The target was a transcriptional regulator of the BolA protein family, from Betaproteobacteria.

Target sequence: MHPDIQRYLIALEKLNASHVEFIDNSSDHAGHAGHHGDGPSHLTLNIVSDAFAGQNRVSRHRLVYDILKDWMPNPIHALVINAKTSNEK

Starting nanobody (VHH), numbered sequentially along the chain: QVQLQESGGGLVQPGGSLRLSCAASGFSVINVVDSWVRQAPGEGREWVSTIAGRRPSVYYADSVKGRFTIARDNVKNTLYLLMDSLKSDDTAVYYCARSRYSDLDRPYWGQGTQVTVSS

A model of the two together, with the target as the first chain:
């Protein structure tokens, strides 16, 4: 697992999630403008946490972005967030 | 002085099972990320599995999901990889790696243990 992904997982521990998964889509963008070639840059996050309870999609994304903001836009160039509570499937 | 020592490798037939161990000494199991990484002859290193955090959270490469299980004994400070349904493509030197939360870019590595899957 790339050290950058490990760092993001540790930062997300405060959400007390039951599931956290990063999908690395960076190979789809190798050699494109804006791709720097250093580690994972195009990520999908699948996260299940009851910290999202009572929040709409925009608020859930803001919560995740606020945790990961120090790595955006570099090295995280693109982040797709799928945020759910334990009651949502 | 931090040391990691793998053991439990060997020769097995396809469909067989092995348990790898990684004994850690010289630092705590608190706030660490533990991984298994393998290297087949003539290839780069391939990430296999990671265990991290308090629950803990476990992660697997797609090539080993459903066949391999990572576990950690915090009392013995020992990392395990339980390998079932072994295939010839699993033939490699297996390394354990440990990183502190404070320095994830500088993992400590073991010397490796050879796993050979051959009829």
């Amino acid at each position: 697992m790339h050290p950058d992904i490990q760092r993001y997982l540790i930062a997300l521990e405060k959400l007390n999630a039951s599931h956290v998964e990063f999908i690395d889509n960076s190979s789809d963008h190798a050699g494109h403008a804006g791709h720097h070639g250093d580690g994972p840059s195009h990520l999908t996050l699948n996260i299940v946490s009851d910290a999202f309870a009572g929040q709409n999609r925009v608020s859930r994304h803001r919560l995740v972005y606020d945790i990961l903001k120090d790595w955006m836009p570099n090295p995280i160039h693109a982040l797709v967030i799928n945020a759910k509570t334990s009651n949502e499937k | 002085q931090v040391q990691l020592q793998e053991s439990g490798g060997g020769l097995v037939q396809p469909g067989g099972s092995l348990r790898l161990s990684c004994a850690a000494s010289g630092f705590s199991v608190i706030n660490v990320v533990d991984s298994w990484v393998r290297q087949a002859p003539g290839e780069g290193r391939e990430w296999v599995s990671t265990i991290a955090g308090r629950r803990p959270s476990v992660y697997y490469a797609d090539s080993v999901k459903g066949r391999f299980t990572i576990a950690r004994d915090n009392v013995k400070n020992t990392l395990y990889l339980l390998m079932d349904s072994l295939k010839s493509d699993d033939t490699a030197v297996y390394y354990c790696a440990r990183s502190r939360y404070s320095d994830l870019d500088r993992p400590y590595w073991g010397q490796g243990t050879q796993v050979t899957v051959s009829s």

Every structure and effect reported here came from computational prediction, not from measurement.

The first mutant combined the binder swaps S35K (CDR1), Y59K (CDR2) and Y101R (CDR3). S35 had grazed target Q6, Y59 had rested on target M1 and L9, and Y101 had lain against I10 and E13 of the target helix, hydrogen bonding to E13. In the prediction, the mutant looked like a far worse binder than the starting design, which remained the template (the best design so far). No reliable pose emerged. Replacing aromatic packing with charged side chains may have been costly, but no swap was isolated.

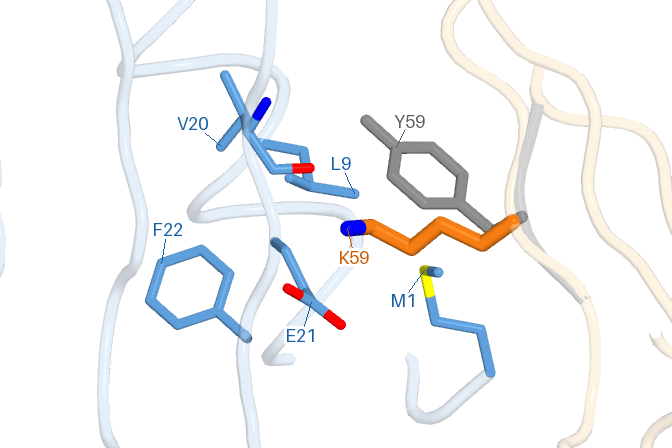
Y59K is drawn on the template's pose near target M1, L9 and V20, with the old side chain gray, the new one orange and target residues blue. Dashes in these pictures mark polar contacts in a single prediction; a bond that most other predictions lack is treated as absent in the text.

The next mutant carried V33I in CDR1 with S99T and D105I in CDR3. V33 had packed against target Q6, S99 had brushed it, and D105 had formed a salt bridge with target R7. Predicted binding was sharply down against the template, and the binder could not be placed with confidence. Isoleucine cannot form that salt bridge, and the added bulk may have crowded Q6.

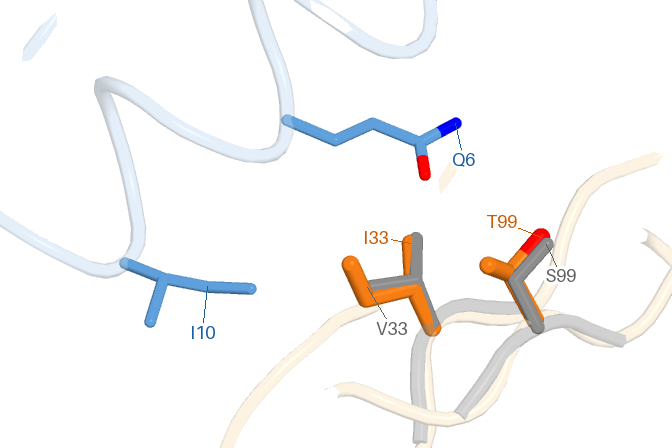
V33I and S99T are drawn on the template's pose near target Q6 and I10.

Y101R was then made alone, replacing the ring that had met target I10 and E13. This swap was predicted to make the nanobody bind worse, and it was not kept. The pose was uncertain. Arginine could in principle pair with E13, but a positive charge was apparently not enough to replace the tyrosine here.

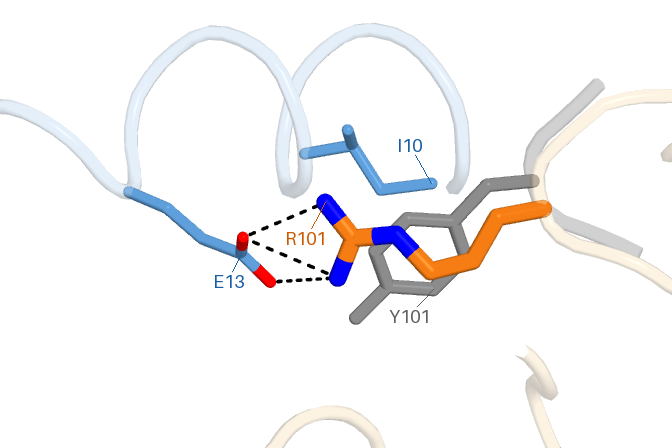
Y101R is shown with target I10 and E13.

Y101K, at the same position over target I10 and E13, came with A52L and V58T, at CDR2 positions that had lacked steady contacts. As a result of these swaps, predicted affinity was gained, and the mutant became the template. K101 packed against I10 and formed a salt bridge with E13, L52 reached target L9, and T58 made no lasting contact. The new hydrophobic contact, a better fit of lysine than arginine, or both could have accounted for the contrast with Y101R.

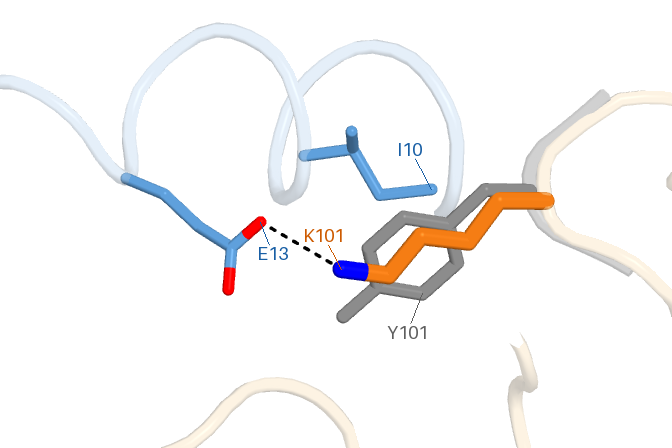
Y101K is shown with target I10 and E13.

The reversions L52A and K101Y were combined with S99L. L52 had touched target L9, K101 had engaged target I10 and E13, and S99 had had no steady partner. Swapping these in was expected to leave a much weaker binder, so the template stood. No dependable pose was found. The reversions probably undid the previous gain, and leucine at 99 may have added a cost of its own.

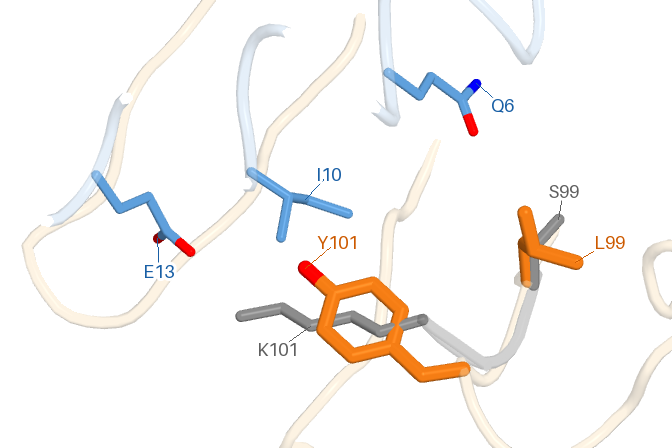
K101Y and S99L are drawn on the template's pose near target Q6, I10 and E13.

G53H added a side chain to a CDR2 glycine that had only skimmed target E13. This mutant looked like a better binder in the model and became the template. H53 itself made no steady contact, but binder R54 now lay against E13, and binder P56 gained target H19 and V20. Meanwhile, L52 left target L9 and L104 left target I10. The benefit was presumably indirect, perhaps because replacing a flexible glycine reshaped the loop.

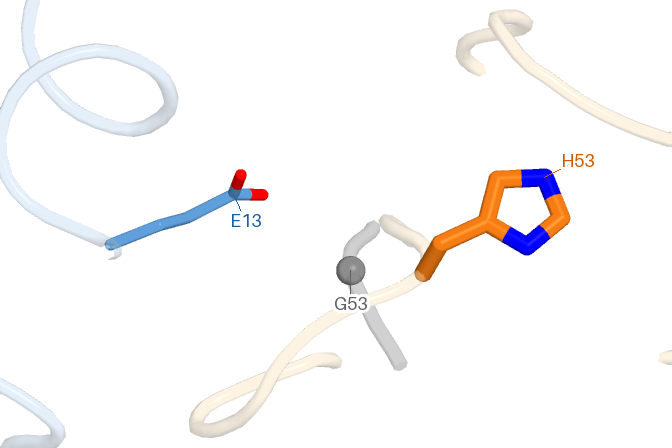
G53H is shown with target E13.

R55M, P56V and Y59W were made together in CDR2. R55 had grazed target A17, P56 had lain along target S18, H19 and V20, and Y59 had covered target M1 and L9. Computed binding was down, and the template was retained. W59 kept the tyrosine's contacts and hydrogen bonded to the V20 backbone, and L104 regained target I10. However, V56 only brushed S18 and M55 had no steady partner, suggesting that the lost proline packing may have outweighed the gains.

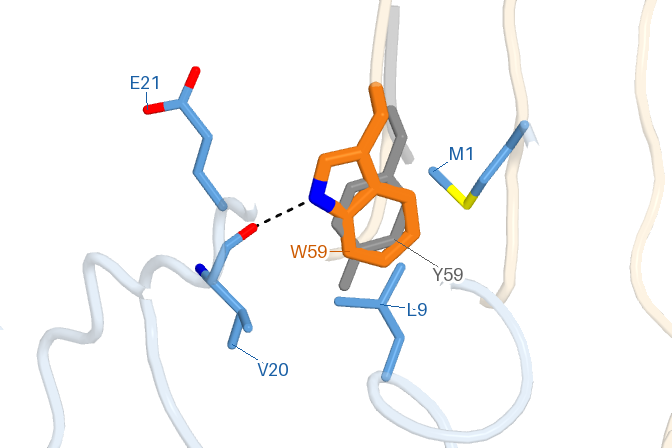
Y59W is shown with target M1, L9, V20 and E21.

D105Y alone replaced the CDR3 aspartate that had paired with target R7. It was predicted to make the nanobody bind far worse, and the template stayed unchanged. The model offered no trustworthy pose. On this template, the salt bridge appeared to supply something that a neutral ring could not.

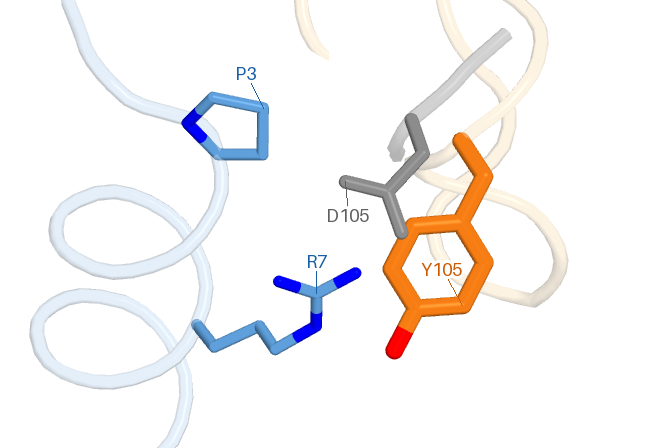
D105Y is drawn on the template's pose near target P3 and R7.

Another mutant combined R54H, Y59R and D105W. On the target, R54 had touched E13, Y59 had covered M1 and L9, and D105 had paired with R7. Much predicted affinity was lost as a result, and the swaps were dropped. The binder took a different pose, with W105 on L9 and H54 lacking a steady contact. R59 formed salt bridges with target D4 and D38 and a hydrogen bond to the target G37 backbone, but sat near the like charge of R7. These new pairings apparently did not compensate for the original arrangement.

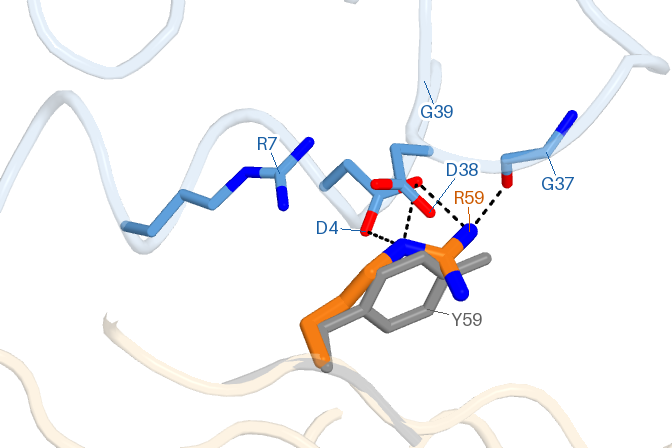
Y59R is shown with target D4, R7, G37 and D38, with the old binder overlaid on the mutant's pose.

R55I and P56S were joined by L104I in CDR3. R55 had brushed target A17, P56 had spanned target S18 to V20, and L104 had leaned on target Q6 and R7. Swapping these in left a weaker predicted binder, so the template was kept. I104 added target P3, L52 reached target L9 and I10, and Y59 bonded to the V20 backbone. Yet I55 and S56 made little or no contact, and binder V33, T50 and R54 lost their packing. As with P56V, removing the proline may have loosened this arrangement of CDR2.

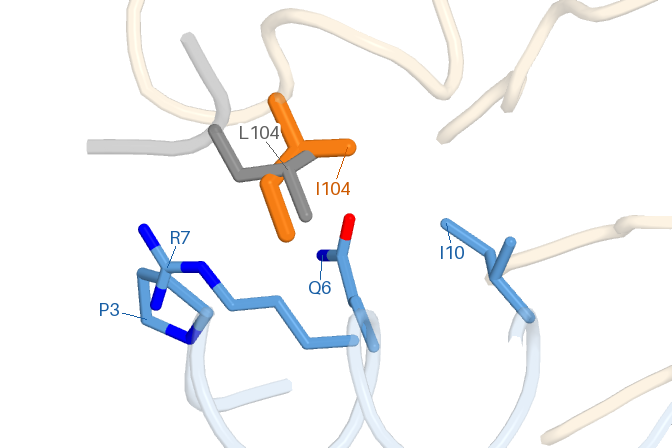
L104I is shown with target P3, Q6, R7 and I10.

H53G, S57Y and D105Y followed. Neither H53 nor S57 in CDR2 had held a steady contact, whereas D105 had paired with target R7. The mutant looked like a better binder in the prediction and became the template. Y57 packed against target A17 and V20 and hydrogen bonded to the A17 backbone. Y105 rested on target P3 and hydrogen bonded to target D4 and R7. L52 returned to target L9, and binder R55 and Y59 bonded to the backbone of A17 and V20, respectively, while the R54 and P56 contacts gained with H53 disappeared. Because D105Y alone had been strongly unfavorable, the CDR2 swaps probably either accommodated the tyrosine or outweighed its cost.

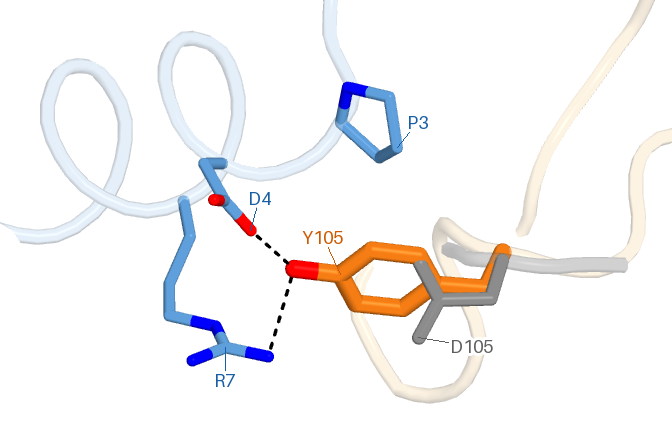
D105Y is shown with target P3, D4 and R7.

V29S in CDR1 was combined with L52A and Y57L. V29 had had no steady partner, L52 had touched target L9, and Y57 had engaged target A17 and V20. Modelled binding was far down against the template, with no reliable pose. Alanine likely fell short of L9, and a leucine side chain could not hydrogen bond to the A17 backbone, although these effects were not separated.

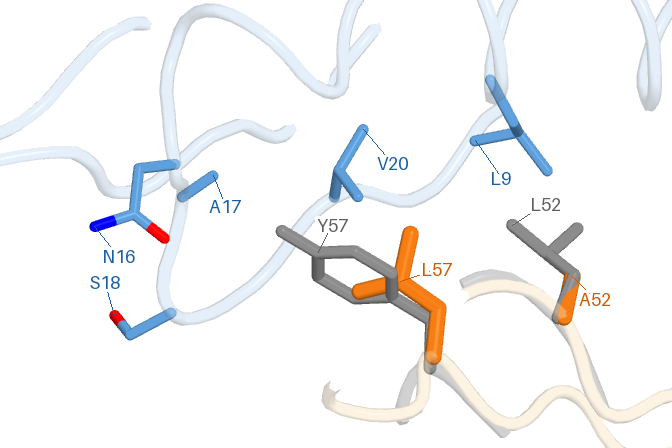
Y57L and L52A are drawn on the template's pose near target L9, A17 and V20.

The next swaps were R54M, Y59T and Y105R. R54 had grazed target E13, Y59 had covered target M1, L9 and V20, and Y105 had met target P3, D4 and R7. Together they were predicted to make the nanobody bind far worse and were discarded. T59 retained only M1, losing the V20 backbone bond, and R105 kept P3 but brought positive charge close to R7. Reduced packing and repulsion probably outweighed new contacts made by binder V33, L52 and R55.

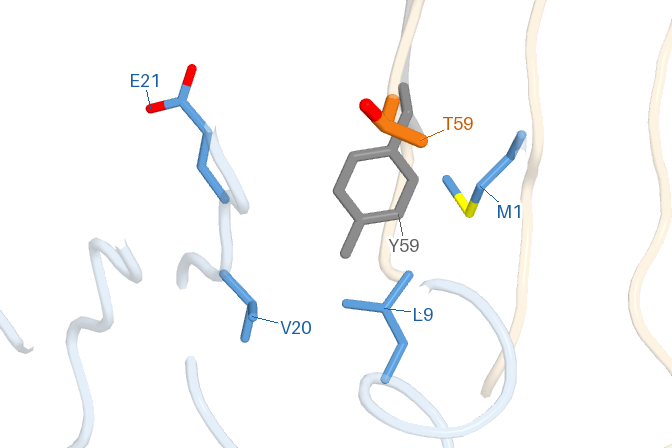
Y59T is shown with target M1, L9, V20 and E21.

T50V altered a CDR2 residue that had packed against target M1. Predicted affinity was neither appreciably gained nor lost, and the template kept its threonine. The similarly shaped valine made the same contact, suggesting that the hydroxyl contributed little.

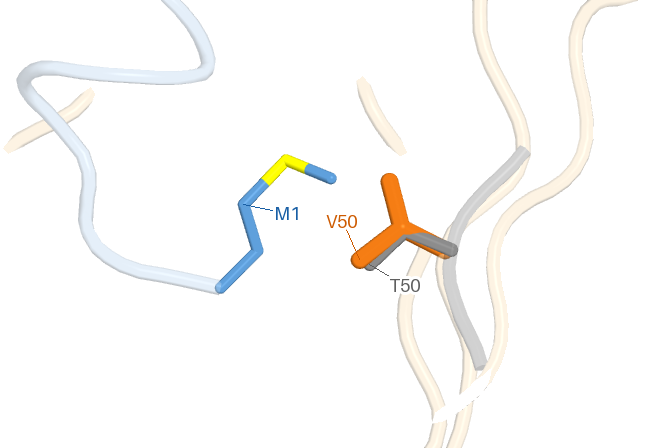
T50V is shown with target M1.

L52D, R55K and L104I were tested together. L52 had touched target L9, R55 had bonded to the target A17 backbone and lain against S18, and L104 had covered target Q6, R7 and I10. Swapping these in was expected to leave a much weaker binder, and none was kept. The pose was unresolved. A carboxylate beside hydrophobic L9 was a plausible cause, though the other swaps may have contributed.

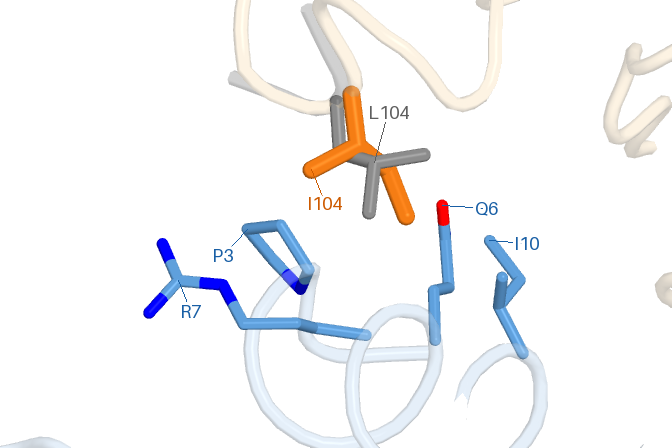
L104I is drawn on the template's pose near target P3, Q6, R7 and I10.

L104E alone replaced the leucine lying across target Q6, R7 and I10. In the model, this mutant looked like a far worse binder than the template and could not be positioned confidently. Despite the nearby positive charge of R7, this patch of the helix seemed to require nonpolar packing.

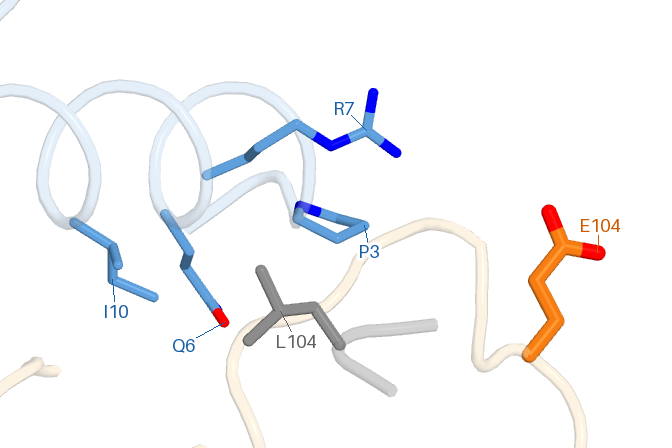
L104E is drawn on the template's pose near target P3, Q6, R7 and I10.

T50I was combined with Y59S and Y105H. On the target, T50 had touched M1, Y59 had covered M1, L9 and V20, and Y105 had engaged P3, D4 and R7. Predicted binding was steeply down against the template. I50 added target Q6, but S59 merely grazed M1, and H105 kept P3 without the hydrogen bonds. Binder Y57 also lost target A17 and gained L9. The smaller residues at 59 and 105 probably could not reproduce the tyrosines' combination of packing and hydrogen bonding.

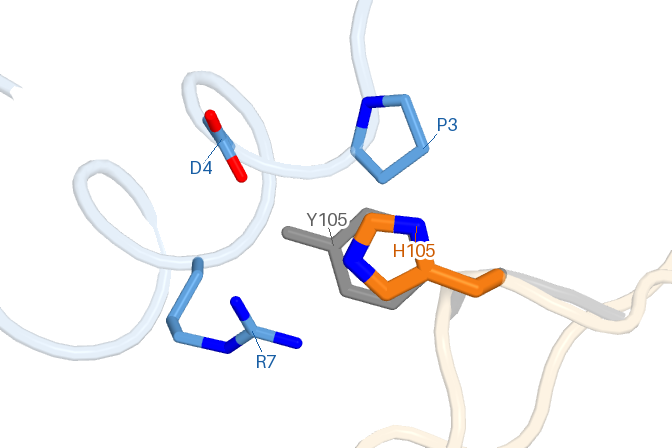
Y105H is shown with target P3, D4 and R7.

The best design overall was the template produced by H53G, S57Y and D105Y. It differed from the start by A52L, S57Y, V58T, Y101K and D105Y, and was predicted to bind far better, with a confidently modelled interface.

Final sequence: QVQLQESGGGLVQPGGSLRLSCAASGFSVINVVDSWVRQAPGEGREWVSTILGRRPYTYYADSVKGRFTIARDNVKNTLYLLMDSLKSDDTAVYYCARSRKSDLYRPYWGQGTQVTVSS

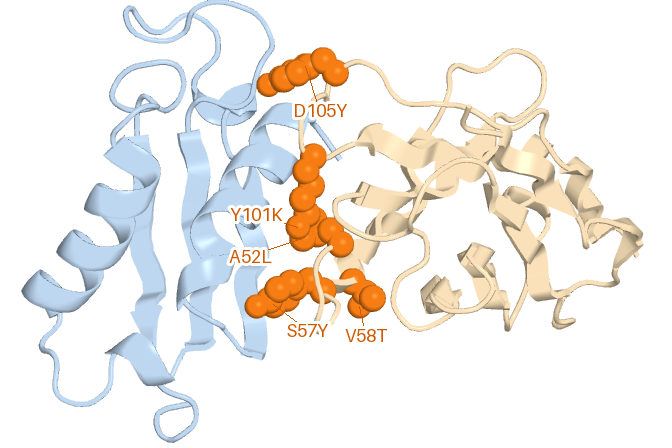
The final complex is shown with the target pale blue, the binder pale orange and the side chains that differ from the start as orange spheres.

Along the target helix, the predictions favored a binder with leucine at 52 against L9, leucine at 104 across Q6, R7 and I10, and lysine at 101 spanning I10 and E13. Binder position 105 did best with a polar partner for target R7: aspartate, or tyrosine when accompanied by G53 and Y57. In CDR2, they favored tyrosines at 57 and 59, which combined packing with hydrogen bonds to the target backbone at A17 and V20, supported by R55. Binder W47 and either threonine or valine at 50 covered target M1, while V33 met target Q6 and framework K65 paired with target E21.

The predictions disfavored glutamate at 104 and, on the starting design, arginine at 101. Less certainly, since these swaps came in groups, they also disfavored a small or acidic residue at 52, leucine at 57, a small or basic residue at 59, and a positive charge at 105 facing target R7.